# Substitutions in a minibinder designed against Pneumocystis ALG13

The target was the UDP-N-acetylglucosamine transferase subunit ALG13 from Pneumocystis.

Target sequence: MVENKTVLVTVGSTRFDALILNIQKKSVQNALISQGFSKIVVQYGKSEDIFNQWEPINGMEVSGFSYSKDIEEEFQKSSLIISHAGSGSIIEALELKKQLIVVVNETLMDNHQKELTQIMTDQKYLISSTPENLLYAIQDLNKKELQPFLFSNEPTFQKILDNQMGFN

Starting binder sequence: MPFPALKIVRREYPSGSLRVEVRPAEAGVSEEEFLRELRELVREIEEEYPDHFVFVYFDPETGRFLIFALPKRRRQ

Backbone model:
């Protein structure tokens, strides 16, 4: 049986041509189909010209927008989020417990964004990728043991502190 | 608001994010006093930034606690 899962691709309101270009590759779309996805919803921000080059393949429905008042609804409808390294998009995906691939732009990311992405990757809350490596990141969705994002709360926070300070 | 057991370095970013590095103020600070003040600091940051998501990370490479307050997505 084929699942009808949706992936949300988002660059927020930014220009990120490389992400929008690479998500269009037939190999990438086929990898998503093999993972049970039949729909891609794209927030392309300022990369509309690159999005307009998109030619969907059989078995994949594609739609896009620059801005949506209902972006939270698009997150909720989706099973996978492929996002630029915007902290708001990352937090929203993790709060909703979605699978998350963060696509980095090393030349545009500041040290803070790089640090956050590395921390989240090391904690196994998300998969990080370059635009060119999207295929491999998608293939890794079923292979990696991702952890649910644990909010700082009294029991979990104390446990983290005890382990890191050597309390047993 | 004084935290005598903590050495605190704060940085705000144009994105609206806050990064707070925390370590013991000096070698003689007890672990219990450090943890108590660290928890209170986190609570104060949560109150100061009610529209942010706040989390704490211990950096094993530097041995420091990092507190991040990250803006939640907002609609206009």
């Amino acid at each position: 049986m084929v699942e009808n899962k949706t992936v949300l691709v988002t660059v927020g309101s930014t220009r990120f041509d490389a992400l929008i270009l690479n998500i269009q590759k037939k190999s990438v779309q086929n990898a998503l189909i093999s993972q049970g996805f039949s729909k891609i919803v794209v927030q392309y921000g300022k990369s509309e010209d690159i999005f307009n080059q998109w030619e969907p393949i059989n078995g994949m429905e594609v739609s896009g927008f620059s801005y949506s008042k209902d972006i939270e609804e698009e997150f909720q409808k989706s099973s996978l989020i492929i996002s630029h390294a915007g902290s708001g998009s990352i937090i929203e995906a993790l709060e909703l417990k979605k699978q998350l691939i963060v696509v980095v732009n090393e030349t545009l990311m500041d040290n803070h964004q790089k640090e956050l992405t590395q921390i989240m990757t090391d904690q196994k809350y998300l998969i990080s990728s370059t635009p060119e490596n999207l295929l491999y990141a998608i293939q890794d969705l079923n292979k990696k043991e991702l952890q649910p994002f644990l909010f700082s709360n009294e029991p979990t926070f104390q446990k983290i502190l005890d382990n890191q300070m050597g309390f047993n | 608001m004084p935290f005598p057991a903590l050495k605190i370095v704060r940085r705000e970013y144009p994105s609206g994010s806050l990064r707070v590095e925390v370590r013991p103020a000096e070698a003689g600070v007890s672990e219990e006093e450090f943890l108590r003040e660290l928890r209170e600091l986190v609570r104060e940051i949560e109150e100061e930034y009610p529209d942010h998501f706040v989390f704490v990370y211990f950096d094993p490479e530097t041995g420091r606690f990092l507190i991040f307050a990250l803006p939640k997505r907002r609609r206009q």

All structures, and every gain, loss or tie described here, were computed rather than measured.

## Candidate 1

L70Y + P71N scored far below the parent sequence, here the starting binder, and could not be placed reliably on the target. Binder Leu70, in strand 4, had rested against target Ile91 and Leu116, while Pro71 only grazed target Gly88. Tyrosine may have been too bulky there, although the two substitutions were not separated.

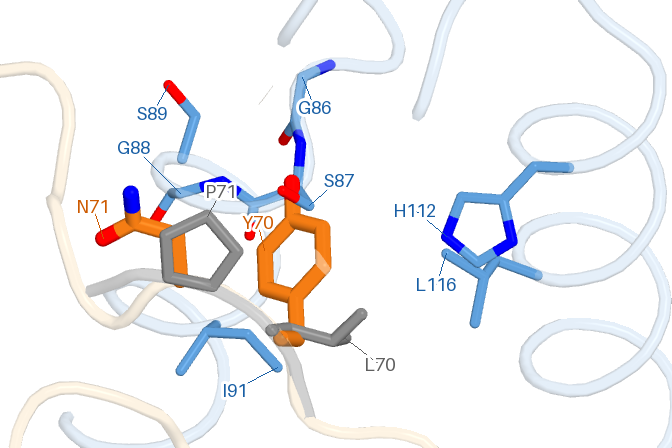
L70Y + P71N overlaid on the parent pose near target Gly88, Ile91 and Leu116, with old side chains gray, new ones orange and target residues blue. The close-ups each come from a single predicted structure, whose polar contacts are dashed; the text goes by what most predictions agree on, which may be fewer bonds.

## Candidate 2

F53A + Y57W scored about level with the parent sequence, which was retained. In binder strand 3, alanine at 53 still reached target Ile91 and Phe151 but lost Phe149. Tryptophan at 57 kept the tyrosine's contacts with target Ile119 and Gln123. A ring at 53 appeared dispensable, at least in this pairing.

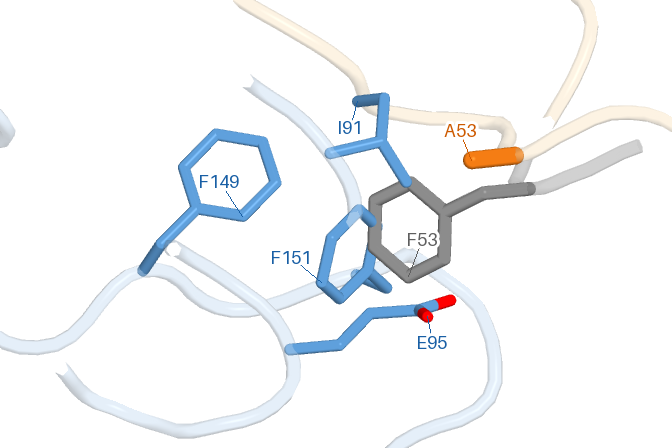
F53A beside target Ile91, Phe149 and Phe151.

## Candidate 3

S15D + V42F came out ahead in the prediction and became the parent sequence. Binder Ser15, in a loop, had lacked a stable partner, whereas aspartate formed a hydrogen bond with target Ser87. In helix 1, the larger Phe42 kept target Phe157 and added Asn153, and binder Arg39 gained a salt bridge to target Glu154. Either substitution could have contributed.

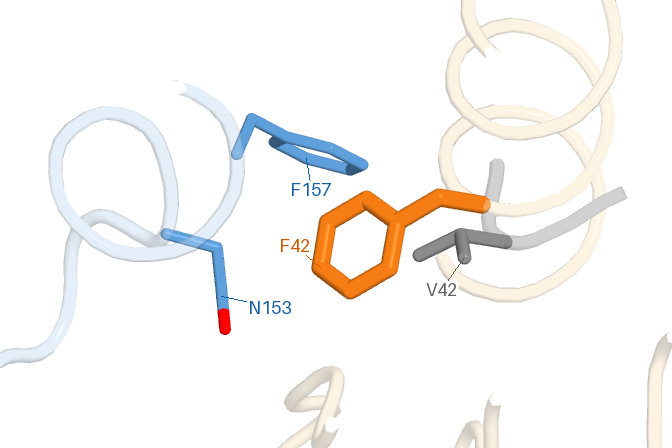
V42F with target Asn153 and Phe157.

## Candidate 4

With D15K + L66Y, the candidate fell far behind in the prediction, and its binding mode was uncertain. Lysine reversed the charge at binder position 15 and removed the carboxylate that had bonded to target Ser87, a plausible cost. Tyrosine also added bulk where binder Leu66 had only brushed target Glu115 and Ile119.

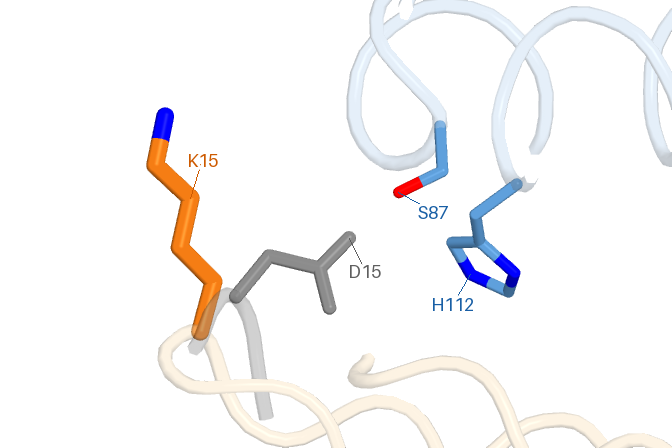
D15K superimposed on the parent pose near target Ser87 and His112.

## Candidate 5

L35V + V54A made no appreciable difference and was not kept. In binder helix 1, Val35 met target Phe157 and Ile160 as well as the leucine's partner, Leu161, but binder Phe42 lost Phe157. Position 54 gave up its backbone hydrogen bond to target Asn153. These gains and losses may have offset each other.

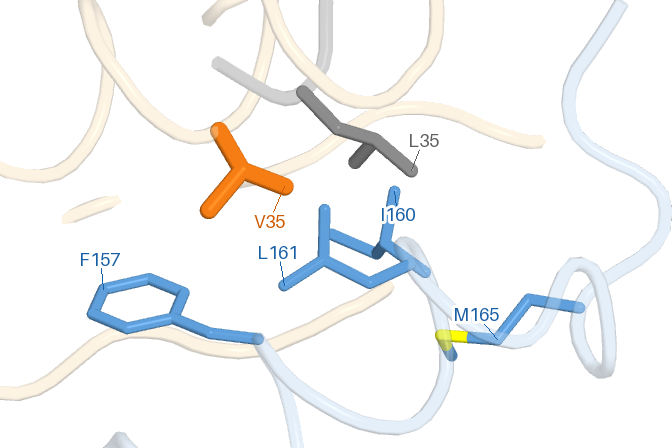
L35V among target Phe157, Ile160 and Leu161.

## Candidate 6

Y13Q + L70M scored below the parent sequence. Glutamine in binder strand 1 still lay against target His112, and Met70 added target Ser87 to the leucine's contacts with Ile91 and Leu116. The contacts alone did not explain the drop, though an aromatic ring may cover the histidine better than a flexible amide.

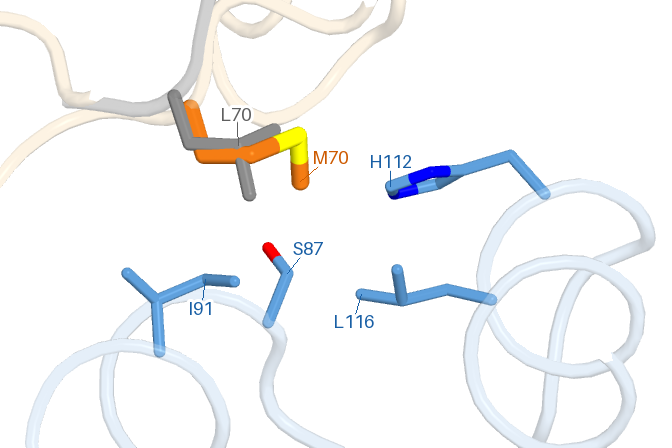
L70M near target Ser87, Ile91 and Leu116.

## Candidate 7

V29F + V56L + R73T + R74K roughly tied with the parent sequence, which stayed in place. Binder Leu56 remained against target Thr156 and Phe157 and added a backbone hydrogen bond to Asn153. Binder Phe29 touched the target only lightly, and position 74 stayed unengaged. Threonine at 73 lost all of the arginine's contacts, including a salt bridge to target Glu92, suggesting that these were dispensable or compensated.

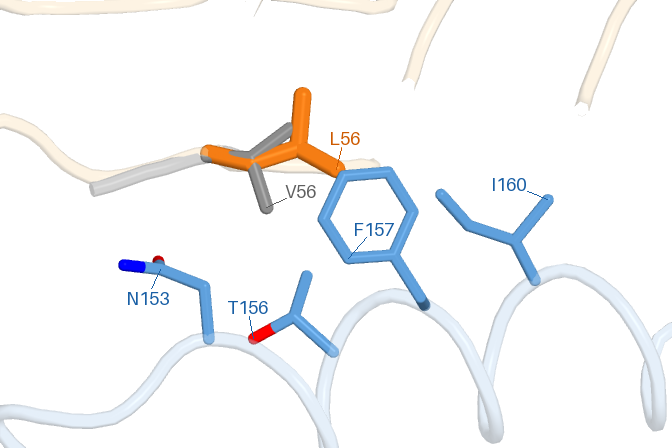
V56L alongside target Asn153, Thr156 and Phe157.

## Candidate 8

Y13D + V56I came out behind in the prediction. Binder Asp13 formed a hydrogen bond to target His112, but binder Ser17 and Phe68 both lost touch with that histidine. Ile56 retained target Thr156 while losing Phe157. Disruption at either site could have outweighed the new bond.

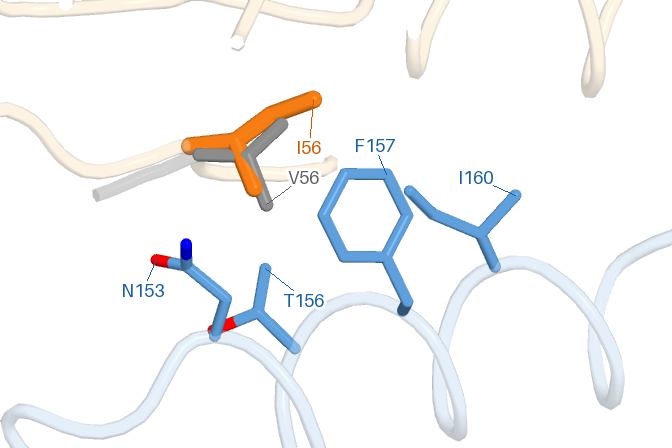
V56I next to target Thr156 and Phe157.

## Candidate 9

For R73M + R75Y the result was essentially unchanged, and neither substitution was carried forward. Binder Met73 lay along target Phe75, Gly88, Ser89 and Glu92 without the arginine's polar bonds, while position 75 had no lasting contact before or after. The salt bridge to Glu92 again seemed to matter little.

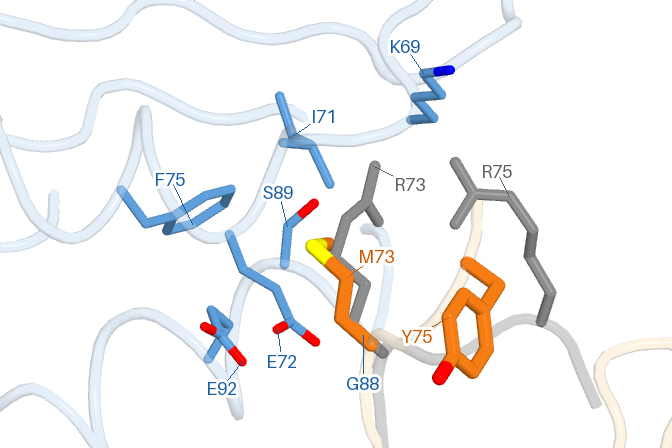
R73M + R75Y near target Phe75, Gly88, Ser89 and Glu92.

## Candidate 10

S17Q + F53Y scored above the parent sequence and replaced it. In binder strand 2, the longer Gln17 preserved the hydrogen bond to target His112 and also leaned against it, while binder Asp15 gained its own bond to that histidine. Tyr53 kept target Ile91 and Phe151, lost Phe149, and gained a hydrogen bond to Glu95. Better polar pairing at either site may have helped.

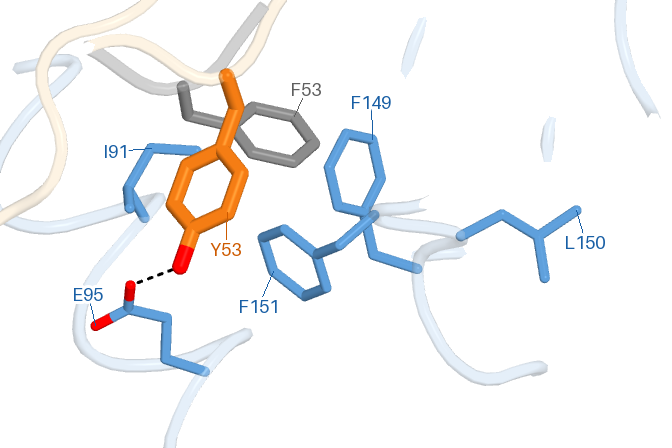
F53Y with target Ile91, Glu95, Phe149 and Phe151.

## Candidate 11

Q17K + Y53L + F65L + F68K scored far below the parent sequence and yielded no dependable complex. The binder lost aromatic rings that had faced target Ile91 and Phe151 (position 53), Ile160 and Phe167 (65), and Leu116 and Ile119 (68). Lysine at 68 seemed poorly suited to those nonpolar partners, and lysine at 17 may have disturbed the bond to target His112. No single cause was isolated.

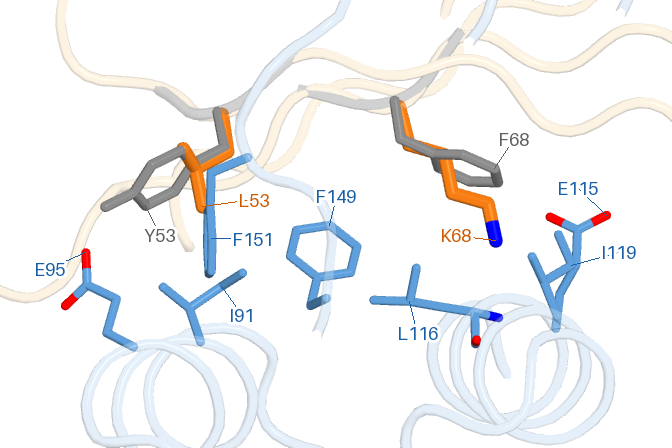
Y53L + F68K laid onto the parent pose near target Ile91, Leu116, Ile119 and Phe151.

## Candidate 12

Q17D + F42V + V54L + P71K came out ahead in the prediction and became the new parent sequence. The pose shifted, and binder Asp17 bonded to target Ser87 as well as His112. Leu54 kept the backbone bond to target Asn153, while Val42 and Lys71 made only glancing contacts. Binder Tyr13 gained target Asp110, and Tyr53 regained Phe149 but lost its bond to Glu95. The richer bonding at 17 was one possible source of the gain.

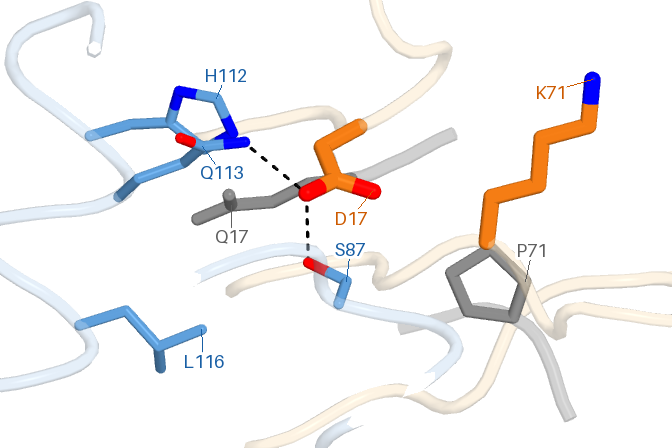
Q17D + P71K near target Ser87, His112 and Gln113.

## Candidate 13

F65L + L66P + K71H + R73M ended far behind in the prediction, with no trustworthy pose. Binder Phe65 had lain against target Thr156 and Ile160, whereas positions 66 and 71 were marginal to the interface. Proline lacks a backbone NH and may have disrupted strand 4. R73M, tolerated in an earlier candidate, was a less likely cause.

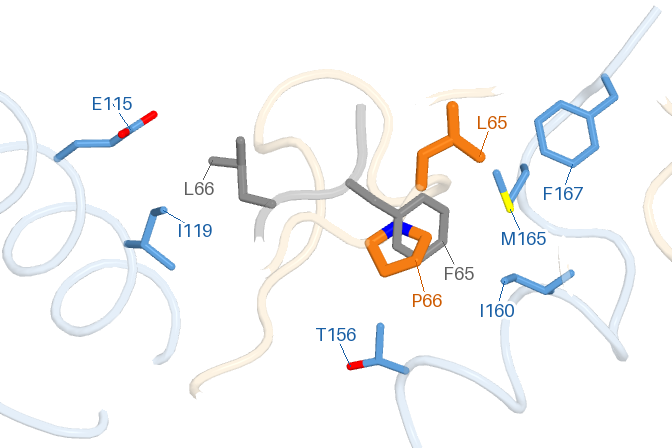
F65L + L66P overlaid on the parent pose near target Glu115, Ile119, Thr156 and Ile160.

## Candidate 14

P14D + R19N + A27Y + F68I also scored far below the parent sequence, and its placement was unresolved. The binder gave up the Arg19 salt bridge to target Glu115 and the Phe68 ring that had covered target Glu115, Leu116 and Ile119. Loop positions 14 and 27 had made little or no contact, so weaker engagement of this target helix was a reasonable, untested explanation.

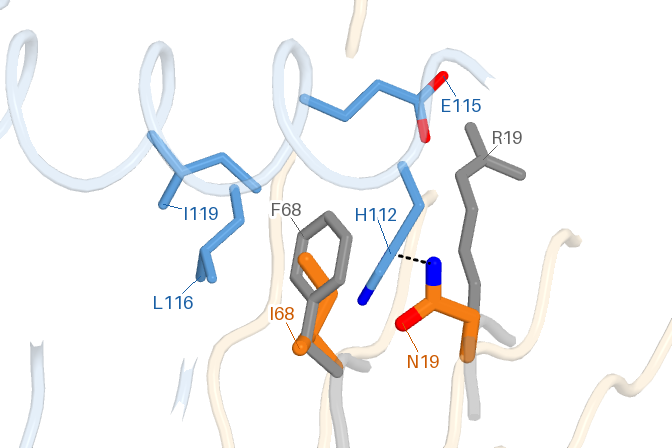
F68I + R19N beside target Glu115, Leu116 and Ile119.

## Candidate 15

Y53D + R73V came out far behind in the prediction. The binder shifted, and its Asp53 lost target Phe149 and sat close to the like-charged Glu95. Val73 could not keep the salt bridge to target Glu92. Because both that bridge and the ring at 53 had been removed before without a net penalty, a negative charge in this largely nonpolar site was the likelier problem.

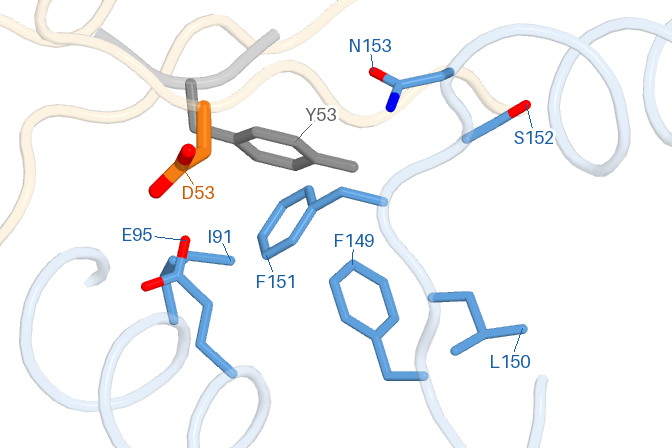
Y53D among target Ile91, Glu95, Phe149 and Phe151.

## Candidate 16

E46S + F58P scored below the parent sequence. Binder position 46 stayed clear of the target, while proline at 58 met target Ile160 in place of Met165. Binder Val56 lost its backbone bond to target Asn153, and Pro24 and Leu35 lost target Phe167 and Ile160, respectively. Proline may have distorted strand 3.

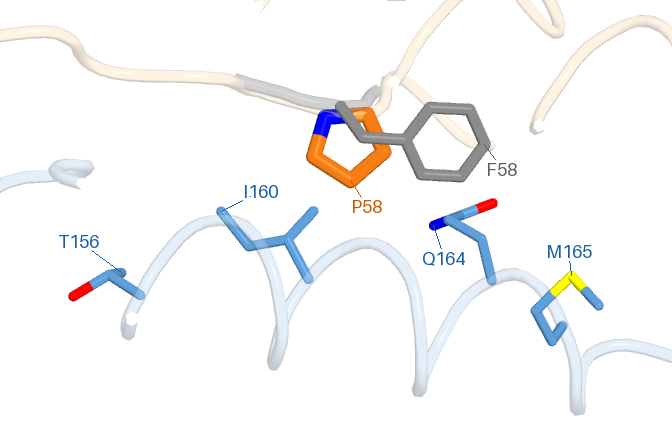
F58P near target Ile160 and Met165.

## Candidate 17

Y13K + E31M scored far below the parent sequence. Binder Lys13 formed a salt bridge with target Asp110, and Met31 added target Leu161 and Gln164 to its contact with Phe167. However, binder Asp15 lost its hydrogen bonds to target His112 and Gln113, and Asp17 lost its bond to His112. That network may have been worth more than the new contacts.

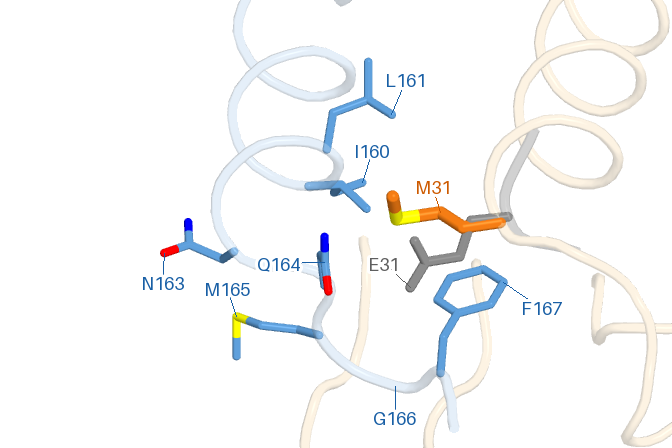
E31M with target Leu161, Gln164 and Phe167.

## Final design and target preferences

Candidate 12 was the best overall, scoring far above the starting binder with a confidently predicted interface. Its net substitutions were S15D + S17D + F53Y + V54L + P71K, since position 42 had returned to valine.

Final binder sequence: MPFPALKIVRREYPDGDLRVEVRPAEAGVSEEEFLRELRELVREIEEEYPDHYLFVYFDPETGRFLIFALKKRRRQ

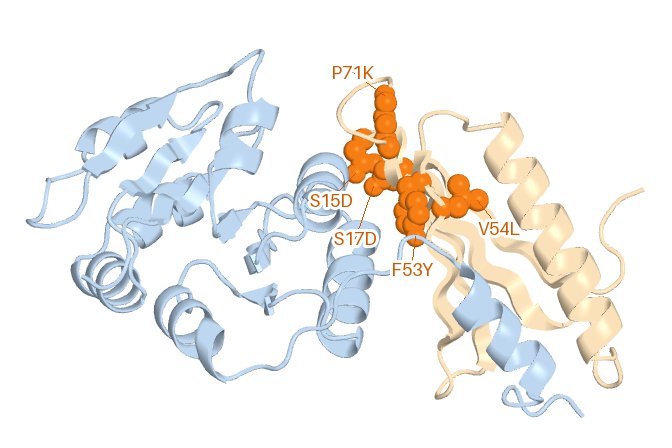
The final complex, with the target pale blue, the binder pale orange and side chains that differ from the start as orange spheres.

Because substitutions were always combined, the preferences at individual positions remained inferences. Around target Ser87, His112 and Gln113, the predictions favored hydrogen-bond acceptors, supplied by binder Asp15 and Asp17, with aromatic Tyr13 against the histidine. Every candidate that replaced Tyr13, or put lysine at 15 or 17, scored lower.

Along target Ile91, Leu116, Ile119 and Met120, the favored design presented nonpolar surface from binder Tyr53, Phe55, Tyr57, Phe68 and Leu70, with Arg19 pairing with target Glu115. Target Phe157, Ile160, Leu161, Met165 and Phe167 were covered by hydrophobic residues including binder Phe34, Leu35, Leu38, Val56, Phe58 and Phe65. Backbone bonds from binder positions 54 and 56 held target Asn153, while binder positions 35, 73, 74 and 75 tolerated change.

The predictions argued against a negative charge at binder position 53, proline at strand positions 58 or 66, and replacement of Phe65, Phe68 or Leu70. Above all, they favored keeping the hydrogen bonds around target His112 together with the hydrophobic face of the binder's sheet.